# Edits at a nanobody paratope facing the protein CutA

The target is CutA, the cation tolerance protein, here from the Parcubacteria group. The binder is a nanobody, and both chains are numbered sequentially from their first residue.

Target sequence: MVLIYTTCRDTKEAVNLGTMILKERLASCVNLWPIQTIYHGKNEGELKNELEAVLMIKTMETKIADIEELISKHHSYAIPYIGAIDIRRFNRSYREWMTTVIKQ

Starting nanobody: QVQLVESGGGLVQPGGSLRLSCAASGFAVSELKVNWYRQVPGQGLEWVTSIQVDGRTFYADSVKGRFTVSRDNPKSTVSLQMNSLKPEDTGVYYCMAVTIEYGSDPHWGQGTQVTVSS

Predicted complex (target, then binder):
Amino acid sequence: MVLIYTTCRDTKEAVNLGTMILKERLASCVNLWPIQTIYHGKNEGELKNELEAVLMIKTMETKIADIEELISKHHSYAIPYIGAIDIRRFNRSYREWMTTVIKQ
Amino acid sequence: QVQLVESGGGLVQPGGSLRLSCAASGFAVSELKVNWYRQVPGQGLEWVTSIQVDGRTFYADSVKGRFTVSRDNPKSTVSLQMNSLKPEDTGVYYCMAVTIEYGSDPHWGQGTQVTVSS
Repeated sequence: MVLIYTTCRDTKEAVNLGTMILKERLASCVNLWPIQTIYHGKNEGELKNELEAVLMIKTMETKIADIEELISKHHSYAIPYIGAIDIRRFNRSYREWMTTVIKQ
Repeated sequence: QVQLVESGGGLVQPGGSLRLSCAASGFAVSELKVNWYRQVPGQGLEWVTSIQVDGRTFYADSVKGRFTVSRDNPKSTVSLQMNSLKPEDTGVYYCMAVTIEYGSDPHWGQGTQVTVSS
């Protein structure tokens, strides 16, 4: 089982993408929160500091490709970060619940 | 800055074809995510298709199988081939791009009119 991590322009985008993912039954639950991001600007040596949002998606490994495609399609960035984080263990009752809400 | 100019609109009969072009300047077209939107009379702005930086293409259900988006890097253009046109496809077509620069804002063209009518 995996957590998919992506960063969004703001919480509005995170809500929109998360809602689409859940409506497609590709994940059991999403979490989202505002963050501060530091990144390289276009000038050499420039660092920029902006507010963004994290979208974290609780899902199965078999859904990674479909979720990546959906995010790539709808994301406001040309090159969004989309990473999968393996979860070593889930508690059994939560894992069983996930299988009831995620399409096969 | 990125500048986009649409062209290729016009009047066409139902079942006909048009090829729209979006000429990009100020940024390499290979480093743009490009979307096509259309403004349908009496309705809001509708997303039509996109071509990603990596070359993948996506289509709205209403145009899938009839429209094809493509990129021509030497000509610095993105094209929209529209086949089997219907009166419902009538509208002003805009290209919109975001660059690979982190947090890039949308850049819009001025639009080109497409009219599908007998």

The starting nanobody sits on a polar, charged surface. In CDR1, K33 hydrogen-bonds to the backbone of the target's S72 and H75 and packs against A78. In CDR2, R56 forms a salt bridge with the target's E68 and a hydrogen bond to S72, while F58 lies on E69 and K73, beside the framework residue W47, which also packs on K73. In CDR3, V98 and I100 cover the target's A78 and I79, Y102 packs on T37, Y39 and E52 and hydrogen-bonds to E52, and G103, S104 and D105 gather around R9, D105 through a salt bridge.

Structures and outcomes alike are computed, by a model that judges predicted interfaces; nothing here is measured, and whether any design really binds is unknown. Each mutant is compared with the reference, the best design so far.

## Q52N and F58E

Both edits fall in CDR2. In the reference, Q52 makes only light contact with the target's S72 and K73, while F58 packs on E69 and K73. The complex of this mutant is predicted to form far less readily, and the reference stands. The model finds no settled placement for the mutant, so there are no new contacts to read. A likely factor is charge: E58 would put a negative side chain beside the target's own acidic E69.

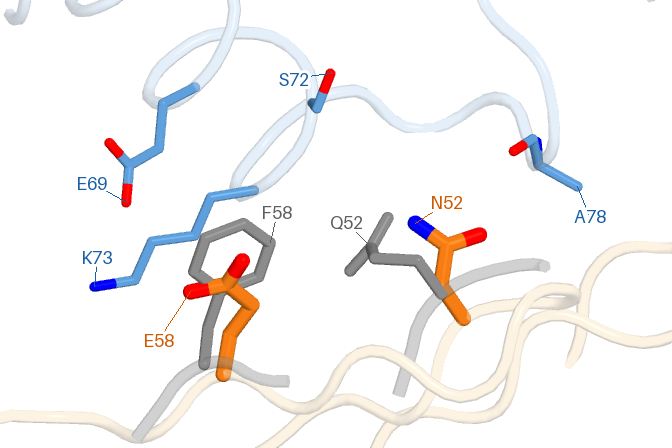
Q52N and F58E near the target's E69, S72, K73 and A78, with the old side chains in gray, the new ones in orange and the target's residues in blue. Here and below, any dashes link polar atoms that lie close in one sampled model; a bond that most other predictions lack is treated as absent in the text.

## S50N

S50, in CDR2, has no steady contact with the target. The mutant is predicted to be tighter than the reference, and it becomes the new reference. N50 now hydrogen-bonds to the backbone of the target's K73, and the neighboring Q52 gains a hydrogen bond to the backbone of S72. The probable reason is that asparagine's longer, amide-bearing side chain reaches a backbone that serine does not.

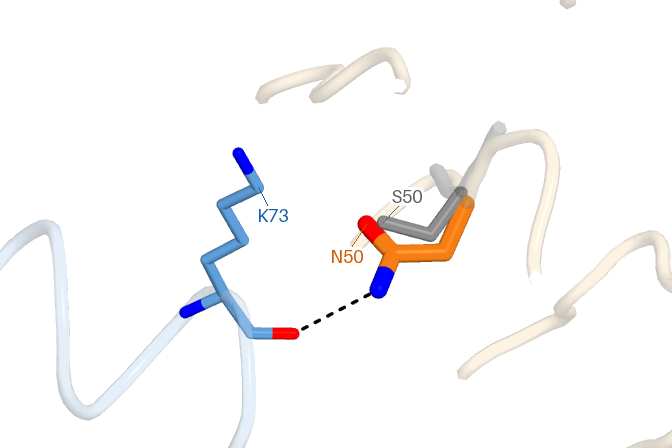
S50N beside the target's K73.

## I100F and Y102F

Both edits are in CDR3. I100 packs on the target's I79; Y102 packs on T37, Y39, E52 and Y77 and hydrogen-bonds to E52. As a result of the pair, predicted affinity toward the target is lost, and the reference is kept. F100 still covers I79, and F102 keeps all of the packing and adds a backbone hydrogen bond to Y39, but the bond to E52 is gone, as is G103's backbone bond to R9. Phenylalanine has no hydroxyl to offer E52, which may explain part of the loss, though the edits are not separated.

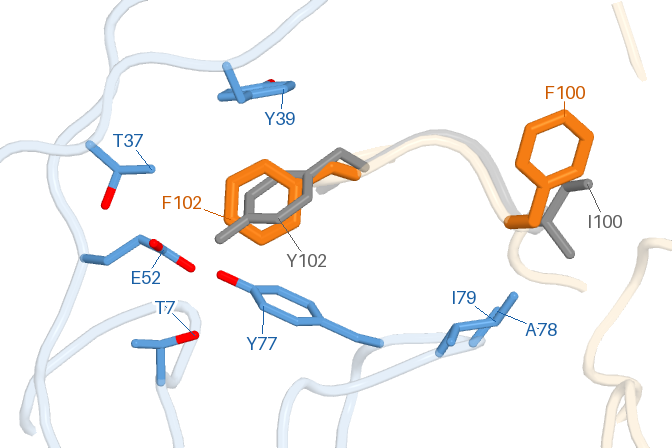
I100F and Y102F among the target's T7, T37, Y39, E52, Y77, A78 and I79.

## F58M

F58 packs on the target's E69 and K73. Replacing it with methionine is, by prediction, a large loss for binding, and the edit is not carried forward. M58 packs on S72 and K73 but leaves E69, and R56 loses its salt bridge with E68. Methionine is hydrophobic but not aromatic, so greasiness alone is probably not enough here.

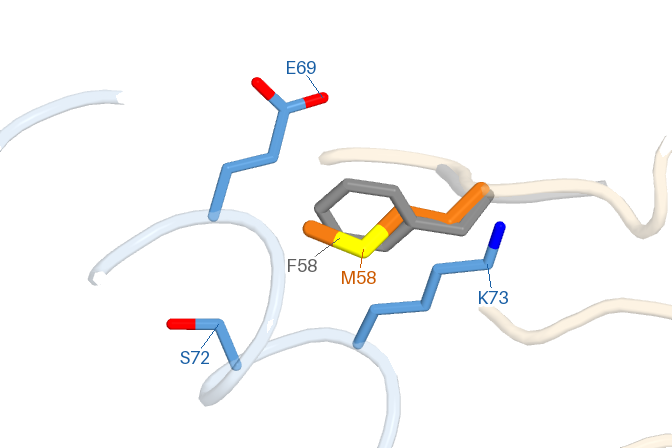
F58M against the target's E69, S72 and K73.

## R56T

R56 holds the target's E68 in a salt bridge and hydrogen-bonds to S72. With threonine in its place, the complex is expected to form less readily, and the reference remains. T56 has no steady contact with the target. Being short and uncharged, it cannot pair with E68, which is the likely cause.

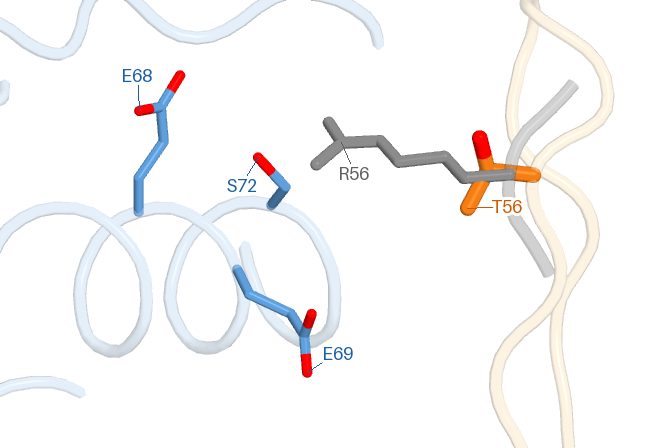
R56T near the target's E68, E69 and S72.

## F58Y and Y102L

This mutant joins a CDR2 edit to a CDR3 edit. F58 packs on the target's E69 and K73; Y102 packs on T37, Y39, E52 and Y77 and hydrogen-bonds to E52. The mutant is predicted to be much looser than the reference, which is retained. Y58 packs just as F58 did, yet R56 loses its salt bridge with E68. L102 keeps only Y39 and Y77. Leucine cannot replace tyrosine's hydrogen bond, a plausible part of the loss, but the share due to each edit is unknown.

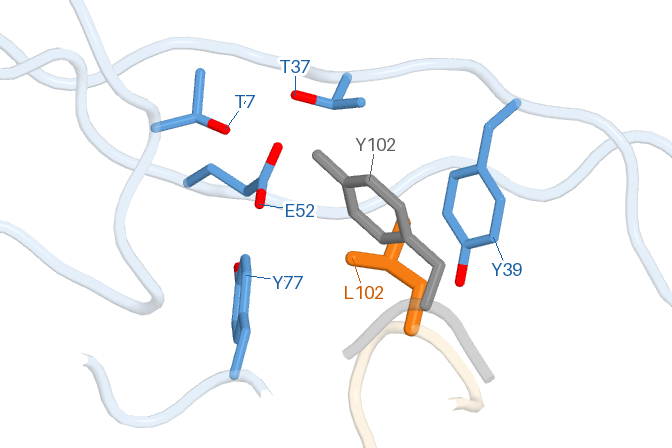
Y102L among the target's T7, T37, Y39, E52 and Y77.

## R56N and F58Q

Two neighboring CDR2 contacts change together: the salt bridge of R56 with the target's E68 and its hydrogen bond to S72, and the packing of F58 on E69 and K73. As a result of these edits, predicted affinity is largely lost, and the reference stays. N56 has no steady contact. Q58 packs on K73 and hydrogen-bonds to the backbone of E69 and K73. Those new bonds apparently do not make up for a lost charge pair and a lost aromatic ring.

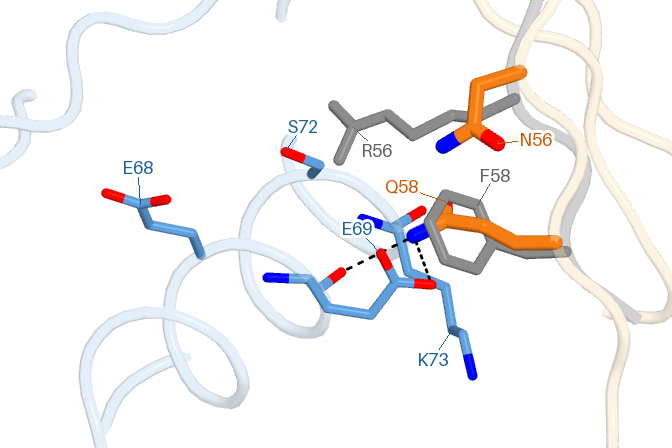
R56N and F58Q near the target's E68, E69, S72 and K73.

## K33S and F58I

K33, in CDR1, hydrogen-bonds to the backbone of the target's S72 and H75 and packs on A78; F58 packs on E69 and K73. The double edit is a large predicted loss for binding, and it is dropped. Again the model settles on no placement, so no contacts can be compared. Serine is too short to stand in for lysine's reach, and isoleucine lacks the ring; either could contribute.

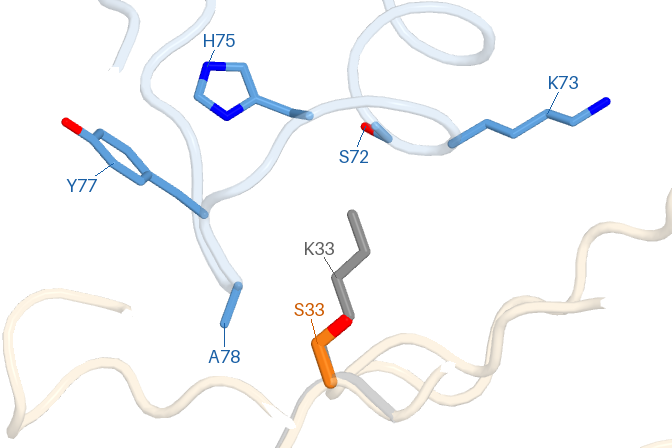
K33S, laid onto the earlier design's pose, near the target's S72, K73, H75, Y77 and A78.

## Y59Q and G103R

Y59, in CDR2, only grazes the target's K73. G103, in CDR3, gives a backbone hydrogen bond to R9 and has no side chain to offer. The complex of this mutant is predicted to form more readily, and the mutant becomes the reference. Q59 still only grazes K73. R103 keeps the backbone bond and adds a salt bridge with E50, hydrogen bonds to Y77 and to the backbone of R9 and L51, and packing on Y39, E50, E52 and Y77. Its charge pairing with E50 probably outweighs its closeness to the like-charged R9, although the two edits were made together.

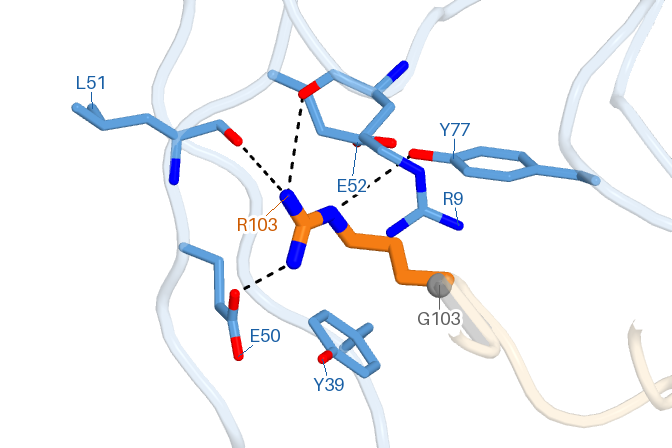
G103R among the target's R9, Y39, E50, L51, E52 and Y77.

## F58L

F58 still packs on the target's E69 and K73. The leucine mutant is predicted to be far looser than the reference, which is unchanged. L58 packs on E69, S72 and K73, so contact at the site itself is not lost, but R56 gives up both its salt bridge with E68 and its hydrogen bond to S72. As with methionine, a nonaromatic side chain seems a poor substitute.

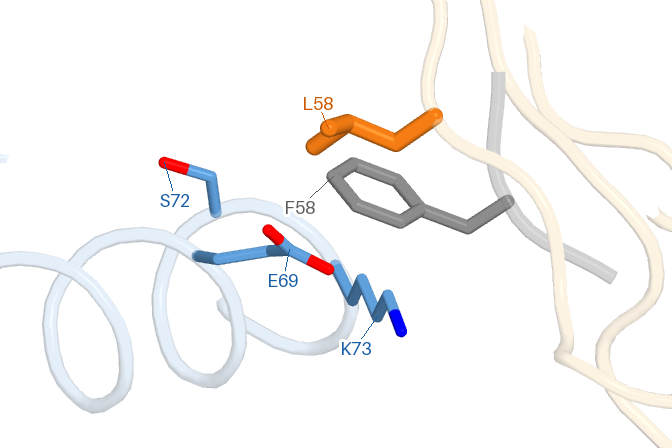
F58L against the target's E69, S72 and K73.

## N50S and R103K

N50 hydrogen-bonds to the backbone of the target's K73, and R103 has the broad set of contacts described above. As a result of the two edits, predicted affinity is lost, and neither is kept. S50 only grazes K73, and Q52 loses its bond to the backbone of S72. K103 retains the salt bridge with E50 and the bond to the backbone of L51, but not the hydrogen bond to Y77 or the packing on Y39, E50 and E52. Lysine has the charge but fewer hydrogen-bonding groups than arginine, which may matter here.

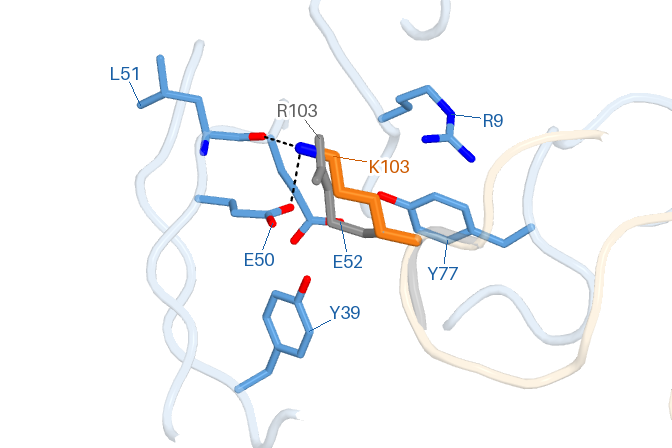
R103K among the target's R9, Y39, E50, L51, E52 and Y77.

## R103H

This edit tests R103 alone, with its salt bridge to the target's E50, its hydrogen bonds and its packing. Histidine here is a predicted loss for binding, and the reference holds. H103 hydrogen-bonds to R9 and packs on E50, E52 and Y77, but the salt bridge and the bonds to L51 and Y77 vanish. Histidine is shorter and mostly uncharged at neutral pH, a likely reason.

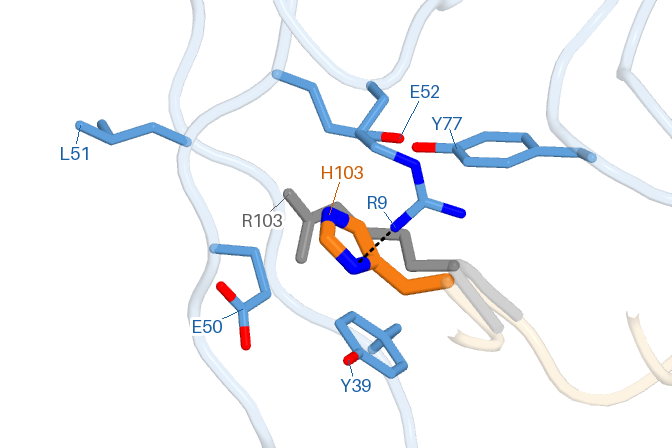
R103H among the target's R9, Y39, E50, L51, E52 and Y77.

## Q52L and Q59Y

Q52 hydrogen-bonds to the backbone of the target's S72, and Q59 grazes K73. With both edits, the complex is predicted to form more readily, and this mutant becomes the reference. L52 packs on S72 in place of the hydrogen bond, Y59 grazes K73 as Q59 did, and K33 gains a hydrogen bond to the backbone of K73. These contacts explain the gain only in part, and the edits are not separated.

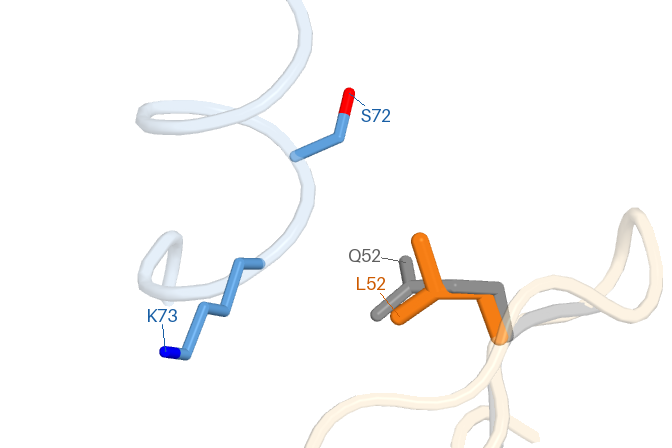
Q52L near the target's S72 and K73.

## V98D and Y102I

V98 packs on the target's A78. Y102 packs on Y39, E52 and Y77 and hydrogen-bonds to E52. The mutant is predicted to be looser than the reference, which stays in place. D98 packs on S76 instead, and I102 keeps the packing without the hydrogen bond. T99 gains a backbone bond with A78 and V53 packs there, but R103 loses its salt bridge with E50. Isoleucine's lack of a hydroxyl may contribute; the effect of D98 cannot be singled out.

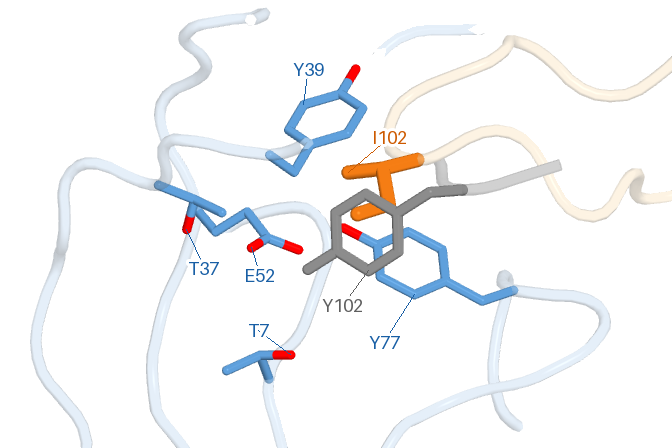
Y102I among the target's T7, T37, Y39, E52 and Y77.

## N50D and R103Y

N50 hydrogen-bonds to the backbone of the target's K73, and R103 now forms salt bridges with both E50 and E52. As a result of these edits, predicted affinity is lost, and the reference is kept. D50 only grazes K73. Y103 packs on R9, E50, E52 and Y77 and bonds to the backbone of L51, but it carries no positive charge for the two glutamates, which probably costs binding.

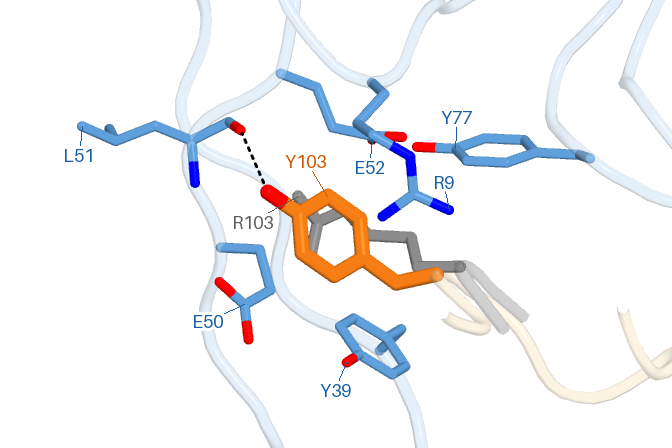
R103Y among the target's R9, Y39, E50, L51, E52 and Y77.

## S104D

S104 gives a backbone hydrogen bond to the target's R9. Changing it to aspartate is predicted to be binding-neutral, and the edit is not carried forward. D104 makes the same backbone bond and no new contact. Since the backbone does the work, the side chain probably matters little.

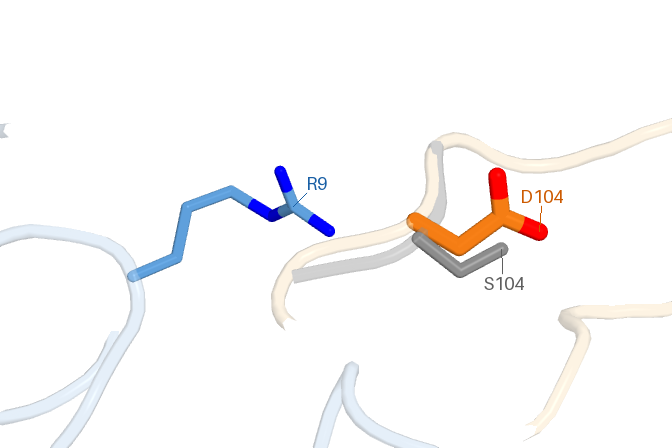
S104D beside the target's R9.

## The final design

The best design is the reference left by Q52L and Q59Y. It differs from the starting nanobody by S50N, Q52L and G103R, and it is predicted to bind far more tightly.

Final nanobody: QVQLVESGGGLVQPGGSLRLSCAASGFAVSELKVNWYRQVPGQGLEWVTNILVDGRTFYADSVKGRFTVSRDNPKSTVSLQMNSLKPEDTGVYYCMAVTIEYRSDPHWGQGTQVTVSS

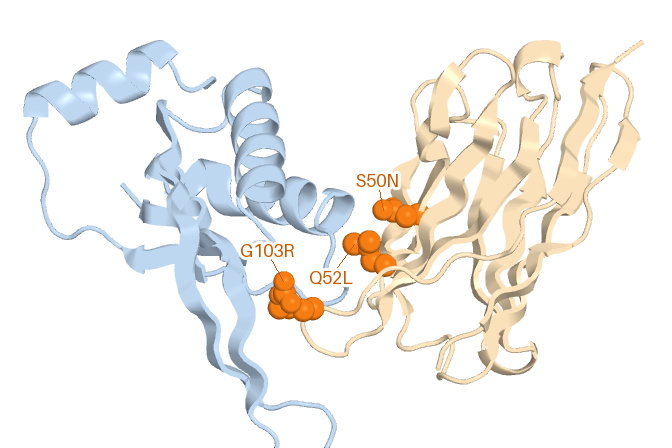
The whole final complex, target in pale blue and binder in pale orange, with the side chains that differ from the start as orange spheres.

## What this surface asks of a binder

The predictions favor an aromatic side chain at position 58, over the target's E69 and K73. Phenylalanine is the safe choice: methionine and leucine, each tried alone, cost a great deal, and tyrosine was tried only alongside another edit. Beside it, position 56 wants arginine for the target's E68.

Position 103 favors arginine, which meets the acidic pair E50 and E52. Histidine alone is worse; lysine and tyrosine also fared worse, but in company with changes at N50. At position 50, asparagine improves on serine by reaching the backbone of K73. Leucine at 52 looks favorable, with the doubt that it arrived together with Q59Y.

Tyrosine at 102 appears to suit the target's Y39, E52 and Y77, since every mutant lacking its hydroxyl was worse, though always with a second edit. K33 is probably worth keeping for its backbone bonds, on similarly mixed evidence. Position 104 seems tolerant.

What to avoid, then, is trading the ring at 58 for a flexible or polar chain, placing a negative charge near E69, and removing the positive charges that face the target's glutamates.